Q: The target is a bacterial DUF134 domain-containing protein: MARPQRNRKICTGPNILQFAPAGATQTVQLTVDEYEALRWVDFEKLTHKEAAQLMDVSRTTVTEIYESARNKVAECIVTGKGLSIEGGNYHICDGHPKYGCTRQCEKRLNHPLYKTYNGKESTL

The starting nanobody, numbered sequentially along its chain, is: QVQLVESGGGLVQPGGSLRLSCAASGFTSKHYDMNWYRQVPGQGLEWVTSITFAGNTYYADSVKGRFTVSRDNPKSTVSLQMNSLKPEDTGVYYCMAENLLSPDDVHWGQGTQVTVSS

Co-folded model of the target and the binder:
Amino acid sequence: MARPQRNRKICTGPNILQFAPAGATQTVQLTVDEYEALRWVDFEKLTHKEAAQLMDVSRTTVTEIYESARNKVAECIVTGKGLSIEGGNYHICDGHPKYGCTRQCEKRLNHPLYKTYNGKESTL
Amino acid sequence: QVQLVESGGGLVQPGGSLRLSCAASGFTSKHYDMNWYRQVPGQGLEWVTSITFAGNTYYADSVKGRFTVSRDNPKSTVSLQMNSLKPEDTGVYYCMAENLLSPDDVHWGQGTQVTVSS
């Protein structure tokens, strides 16, 4: 890794870090950025291009991260291993109201620039 | 152009049920999350529930277990089943569509009145 790599942007990360079938004795490490790629692509049904926009990386990078994540999940299911979510090269989304996703999370609603870009008054 | 039209509001007794509907048009190939908000007289807007493009649902604590949101993508409709209604559920209910990837792409319906009263 010769050059500094831009960290993958993730929303909050998972609340649950460990998954295991009963009797599992081995675990596979899924990194936090791999978790995020699965979340956007499989859970949210985004394309790789759309996920790349939200993760602030190239589409190719999302494809690589996503394929690695899918292989790890498949390994867990096929071989009966647990899954541990940790590590990876990432930074947490700051909730910027103009860039990133538009979901109403505490980070976005409390962002210093929220009213500048989402200054809707309470008039409907 | 995106348009949202709510329906199904009305007067109901406490403990009763209503089903709201939001008919959407102009949604093409975009990731819209669908939201229900309500405006209680004398208060601001309150988020009630959301359903994502993928069909994942989220609820305000005040309505969990009583309200169910669903969407029918072929019919371009979102529904809100409201059970065990309380007087504090009274308000104007708005459907709102929000593009996950674009903050300028937000649309509101006109609202439908829900009144829970003896």
């Amino acid at each position: 890794m010769a050059r500094p790599q831009r960290n993958r942007k993730i929303c909050t990360g998972p609340n649950i870090l460990q998954f295991a079938p009963a009797g599992a004795t081995q675990t596979v490490q899924l990194t936090v950025d791999e978790y995020e790629a699965l979340r956007w692509v499989d859970f949210e049904k985004l394309t790789h291009k759309e996920a790349a926009q939200l993760m602030d990386v190239s589409r190719t990078t999302v494809t690589e991260i996503y394929e690695s994540a899918r292989n790890k999940v498949a390994e867990c299911i096929v071989t009966g291993k647990g899954l541990s979510i940790e590590g990876g090269n990432y930074h947490i989304c700051d909730g910027h109201p103009k860039y990133g996703c538009t979901r109403q999370c505490e980070k976005r609603l409390n962002h210093p620039l929220y009213k500048t870009y989402n200054g809707k008054e309470s008039t409907l | 152009q995106v348009q949202l039209v709510e329906s199904g509001g009305g007067l109901v007794q406490p403990g009763g049920s209503l089903r709201l509907s939001c008919a959407a048009s102009g949604f093409t190939s975009k990731h819209y999350d669908m939201n229900w908000y309500r405006q209680v007289p004398g208060q601001g807007l309150e988020w009630v529930t959301s359903i994502t493009f993928a069909g994942n649902t989220y609820y305000a604590d005040s309505v969990k277990g009583r309200f169910t949101v669903s969407r029918d993508n072929p019919k371009s409709t979102v529904s809100l089943q409201m059970n065990s209604l309380k007087p504090e559920d009274t308000g104007v209910y708005y459907c709102m569509a929000e593009n996950l990837l674009s903050p300028d792409d937000v649309h509101w319906g006109q609202g439908t009145q829900v009144t829970v009263s003896s």

A: All structures and outcomes here are computed predictions and may not reflect real binding.

Q: Do Y58L, L100V, L101I and S102Y together leave the binder better or worse than the starting design?

A: Far worse, by prediction. Originally, the binder's CDR3 rests Leu100 against target Leu46, Leu54 and Arg103, and Leu101 against target Glu50, Gln53 and Leu54, while binder Tyr58 and Ser102 only graze the surface. The variant has no reliable placement, so no single mutation can be blamed.

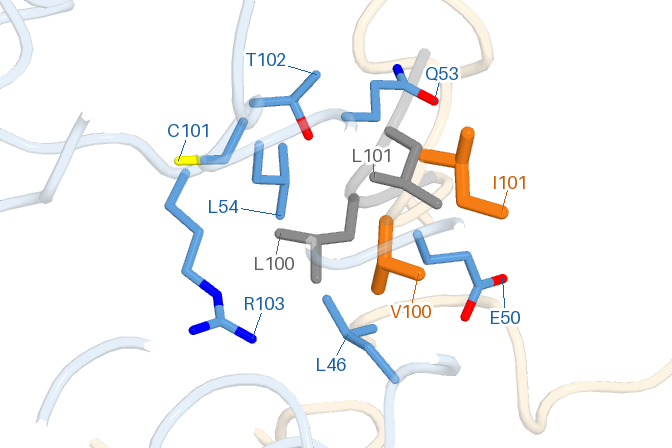
L100V and L101I overlaid on the earlier pose near target Leu46 and Leu54, with old side chains gray, new ones orange and target residues blue. Here and below, any dashes link polar atoms that lie close in one sampled model; the text follows the consensus of the predictions, so the two can differ.

Q: With A54H and P103F, which way does binding move?

A: Predicted binding goes down. In CDR2, His54 gains a hydrogen bond to the target's Lys45 backbone but gives up Ala54's contact with target Glu44. In CDR3, Phe103 leaves target Thr102 for Lys98 and Tyr117. Binder His31 also loses its hold on target Lys45 and Leu46, so the larger rings may disturb the neighbouring fit.

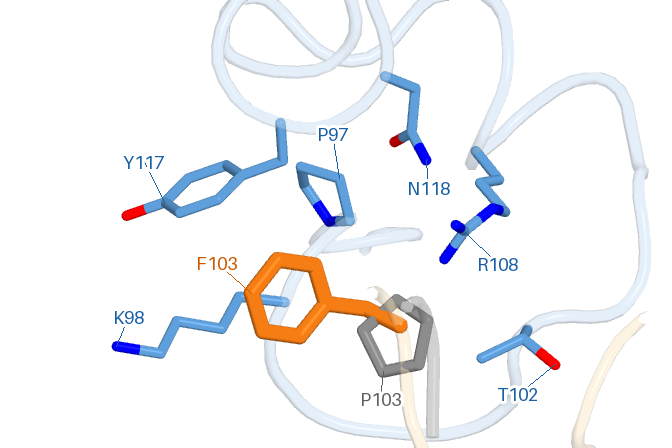
P103F with target Lys98, Thr102 and Tyr117.

Q: Should I expect E98D and L100N to leave binding intact?

A: No, the prediction is much worse, with no dependable pose. Binder Glu98 and Leu100, both in CDR3, normally hydrogen-bond to target Thr102. Aspartate shortens the reach of one, and asparagine puts a polar group beside the target's leucines. Either could be costly.

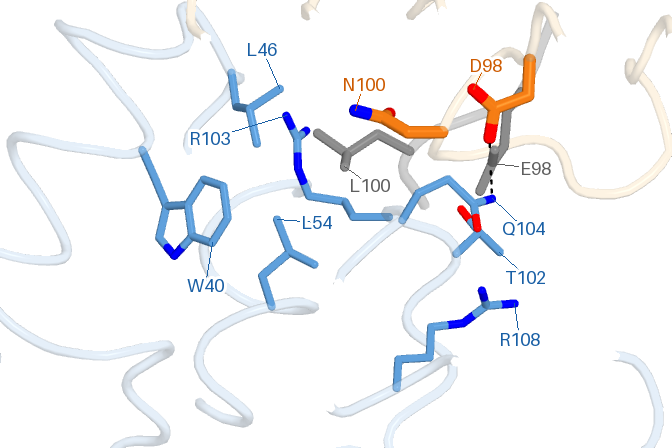
L100N and E98D with target Leu46, Leu54 and Thr102.

Q: How does E98V affect recognition of the target?

A: Predicted recognition improves, and this becomes the best design so far. Binder Val98 still sits against target Thr102, though glutamate's hydrogen bond is gone. A compact nonpolar group may suit this spot because it avoids the cost of stripping water from a charge.

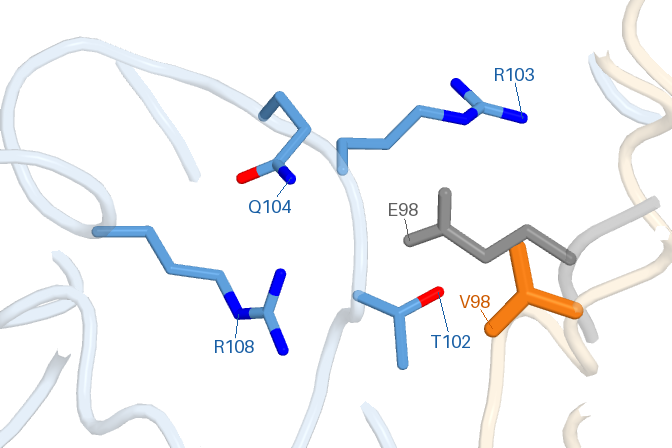
E98V beside target Thr102 and Arg103.

Q: Should I prioritize adding F53Y and V106R?

A: Yes, predicted binding rises, and both are carried forward. Val106 in CDR3 has no stable partner, whereas Arg106 forms a salt bridge with target Glu121 and hydrogen bonds to Asn118 and the Tyr117 backbone, despite the target's positive Arg108 nearby. In CDR2, Tyr53 touches target Lys45 more lightly than phenylalanine does. The arginine is the likelier contributor, but it is not tested alone.

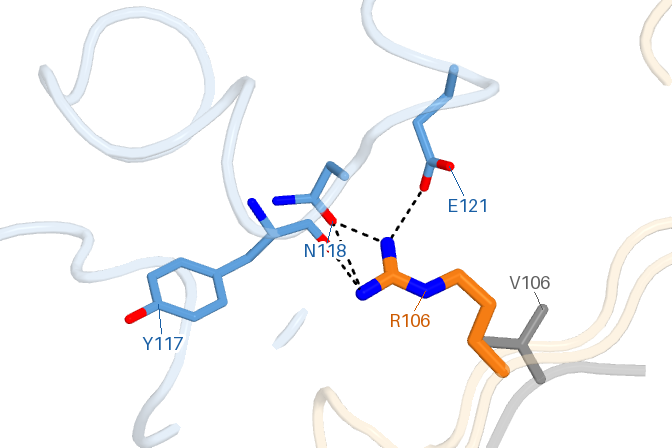
V106R with target Tyr117, Asn118 and Glu121.

Q: Is L100Y better or worse than the best design so far?

A: It is predicted to be far worse. Binder Tyr100 keeps the hydrogen bonds to target Thr102 and adds one to Arg103, but loses Leu54. Although new contacts appear elsewhere, binder His31 lets go of target Lys45, Leu46 and Glu50. The bulky ring may not fit without displacing that part of CDR1.

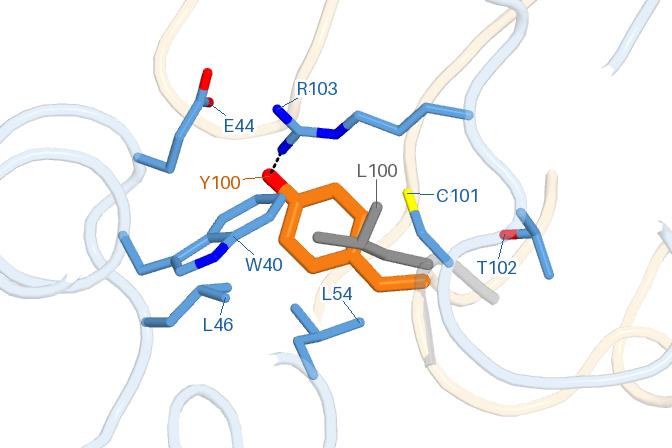
L100Y among target Trp40, Leu46, Leu54 and Arg103.

Q: What direction does binding take with L100R and S102M?

A: Sharply downward, in the prediction. Of leucine's partners, binder Arg100 keeps only target Leu46, and the hydrogen bonds to target Thr102 vanish. Binder Met102 loses even serine's light contact, and His31 again releases target Lys45 and Leu46. A positive charge plausibly sits badly between the target's leucines and Arg103.

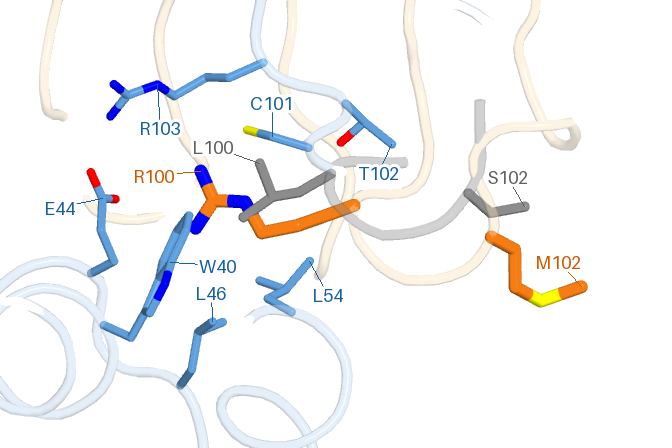
L100R and S102M near target Leu46, Thr102 and Arg103.

Q: Would S29R, T52P, N56W and Y58M together change binding?

A: Yes, for the better as modelled, and all four are kept. In CDR2, Trp56 extends asparagine's contact with target Phe43 to Arg39, and Met58 reaches target Gln104, where tyrosine has no steady partner. Binder Pro52 remains marginal, and Arg29 in CDR1 stays unengaged. Some contacts go, including binder Leu100's with target Leu54. Tryptophan's broad ring suits aromatic and arginine neighbours, though the gain belongs to the whole set.

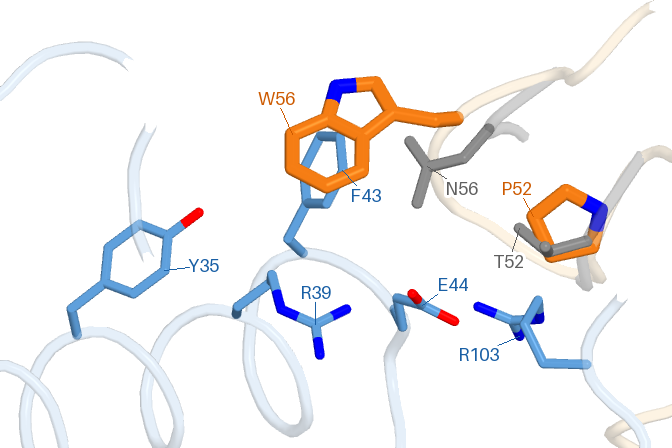
N56W and T52P near target Arg39, Phe43 and Glu44, with the old binder overlaid on the new pose.

Q: What do W56N and V98E do to recognition?

A: Predicted recognition suffers badly, and no trustworthy pose emerges. These reversions remove the binder's ring against target Arg39 and Phe43 and return a charge beside target Thr102. The starting design accommodates both residues, so their effect seems to depend on the mutations made since.

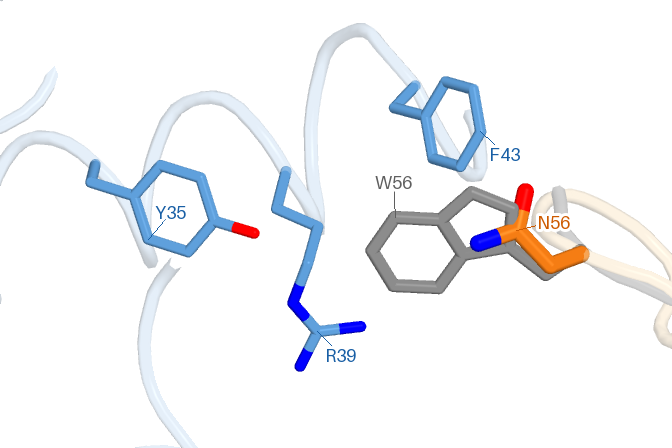
W56N overlaid on the earlier pose by target Tyr35, Arg39 and Phe43.

Q: Are D33G, N99I, L101F and P103T worth prioritizing as a set?

A: No, predicted binding falls steeply, leaving the placement uncertain. Glycine cannot make the salt bridge from Asp33 in CDR1 to target Arg103. The other mutations alter CDR3, where Asn99's backbone bonds to target Thr102, Leu101 lies along a target helix, and Pro103 meets target Gly100 and Thr102. Their individual costs cannot be separated.

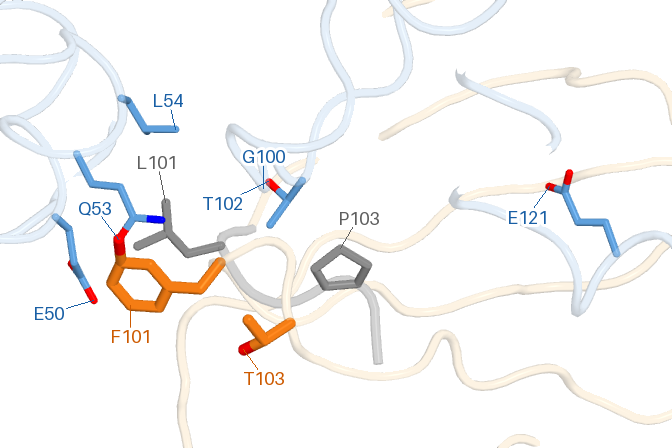
L101F and P103T with target Gln53, Leu54 and Thr102.

Q: Do L100G and P103D make a better or worse binder than the best design so far?

A: A much worse one is predicted, without a credible pose. Glycine removes the binder's side chain against target Leu46 and Arg103, while aspartate replaces the proline ring against target Gly100 and Thr102. Both could also loosen CDR3, making its backbone hydrogen bonds harder to hold.

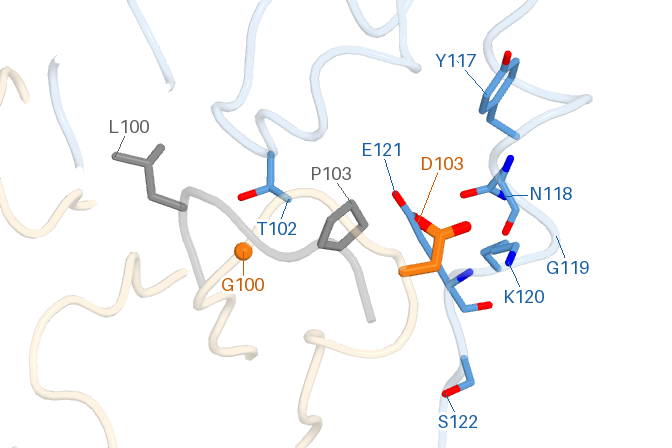
L100G and P103D overlaid on the earlier pose, with target Thr102 and Glu121.

Q: Where does binding go with R29H, K30D, H31F and V98E?

A: Far down, by prediction, and the pose is unresolved. In CDR1, Arg29 and Lys30 have little or no target contact, but His31 hydrogen-bonds to the target's Lys45 backbone, which a phenylalanine side chain cannot do. Binder Glu98 also brings back the charge that was less favorable beside target Thr102.

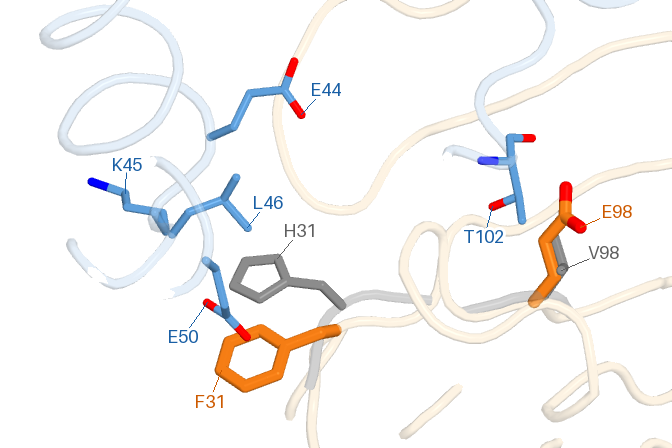
H31F and V98E overlaid on the earlier pose near target Lys45, Leu46 and Thr102.

Q: Should binding stay intact with P52G, V98A, L100V and L101R?

A: No, it is expected to weaken greatly, and the binder shifts. Its Gly52 and Ala98 have no steady partners, Val100 loses target Leu46, and Arg101 exchanges target Gln53 and Leu54 for Leu46 while keeping Glu50. Binder His31 loses target Lys45 and Leu46. Binder Val100 still bonds to target Thr102, which suggests those hydrogen bonds are insufficient alone.

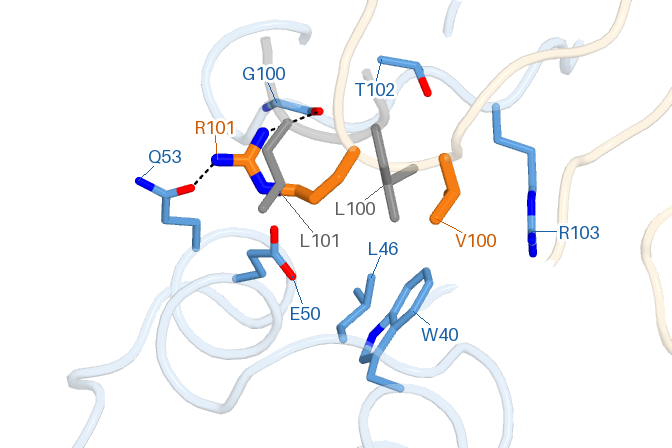
L100V and L101R with target Leu46, Glu50 and Thr102.

Q: How is recognition affected by D33N, L101P, S102Y and P103R?

A: It is predicted to suffer greatly, with no convincing placement. Binder Asn33 lacks the charge that pairs with target Arg103. In CDR3, proline replaces the leucine against target Glu50, Gln53 and Leu54, and large side chains replace Ser102 and Pro103 near target Thr102. Lost charge pairing and a reshaped loop are both plausible causes.

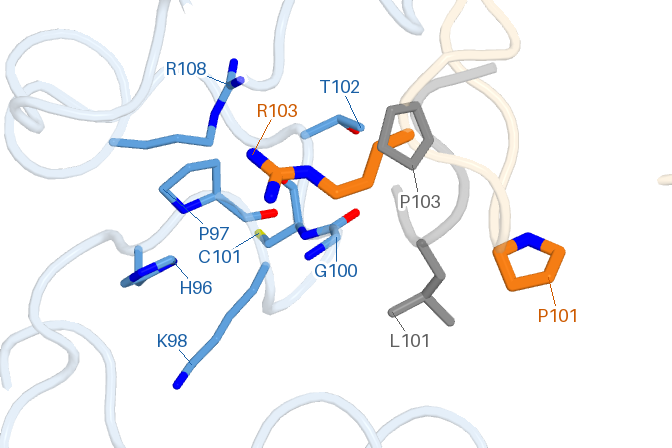
L101P and P103R overlaid on the earlier pose near target Gly100, Thr102 and Arg108.

Q: Should I prioritize P52T, L100F, L101V and P103G?

A: No, predicted binding drops a long way. Yet binder Phe100 adds target Trp40, Leu54 and Cys101, Val101 adds target Leu46, and Thr52 settles against target Arg103. Meanwhile, binder Gly103 only skims the surface, Ala54 loses target Glu44 and Lys45, and Trp56 loses target Arg39. With such mixed changes, the contacts do not clearly explain the drop.

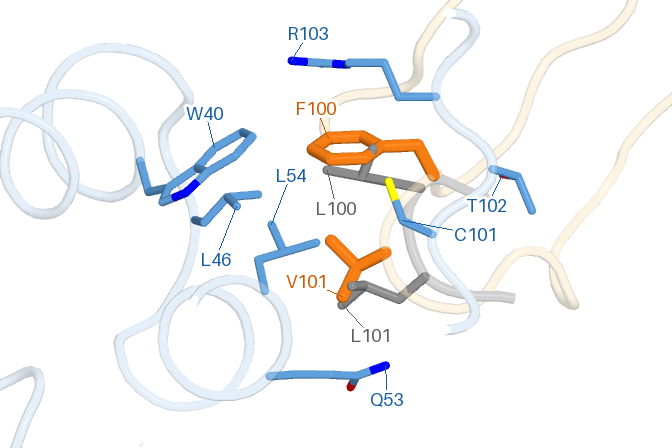
L100F and L101V among target Trp40, Leu46, Leu54 and Arg103.

Q: Which design comes out best overall?

A: The one combining S29R, T52P, F53Y, N56W, Y58M, E98V and V106R. It is predicted to bind far better than the start, with a confidently modelled interface: QVQLVESGGGLVQPGGSLRLSCAASGFTRKHYDMNWYRQVPGQGLEWVTSIPYAGWTMYADSVKGRFTVSRDNPKSTVSLQMNSLKPEDTGVYYCMAVNLLSPDDRHWGQGTQVTVSS

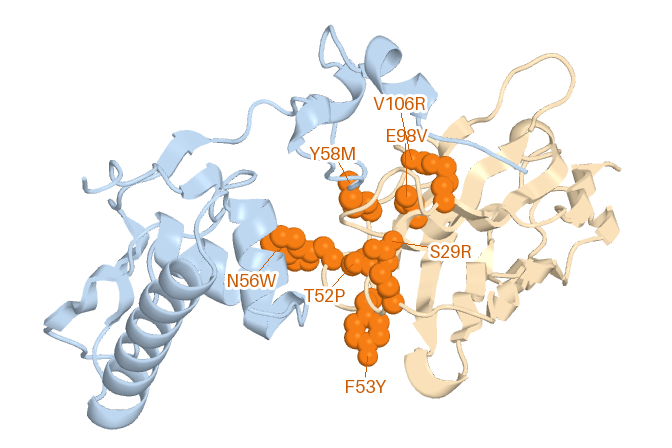
The final complex, with the target pale blue, the binder pale orange and side chains that differ from the start as orange spheres.

Q: What does this target want from a binder?

A: The predictions favor a CDR3 whose backbone at positions 99 and 100 hydrogen-bonds to target Thr102, with compact nonpolar side chains around it: Val98, Leu100, Leu101 and Pro103. Binder Leu100 meets target Leu46 and Arg103, while Leu101 covers target Glu50, Gln53 and Leu54. Valine over glutamate at 98 and leucine over tyrosine at 100 are the only preferences isolated by single mutations.

Around that core, they favor binder His31 bonding to the target's Lys45 backbone, acidic Asp33 facing target Arg103, and basic Arg106 facing target Glu121. In CDR2, they favor small Ala54 by target Glu44 and Lys45, aromatic Trp56 against target Arg39 and Phe43, and Met58 against target Gln104.

They disfavor acidic residues at binder position 98, replacing Leu100, and changing several CDR3 residues at once. Every step that pulls binder His31 away from target Lys45 and Leu46 also fares worse, even when new contacts appear elsewhere.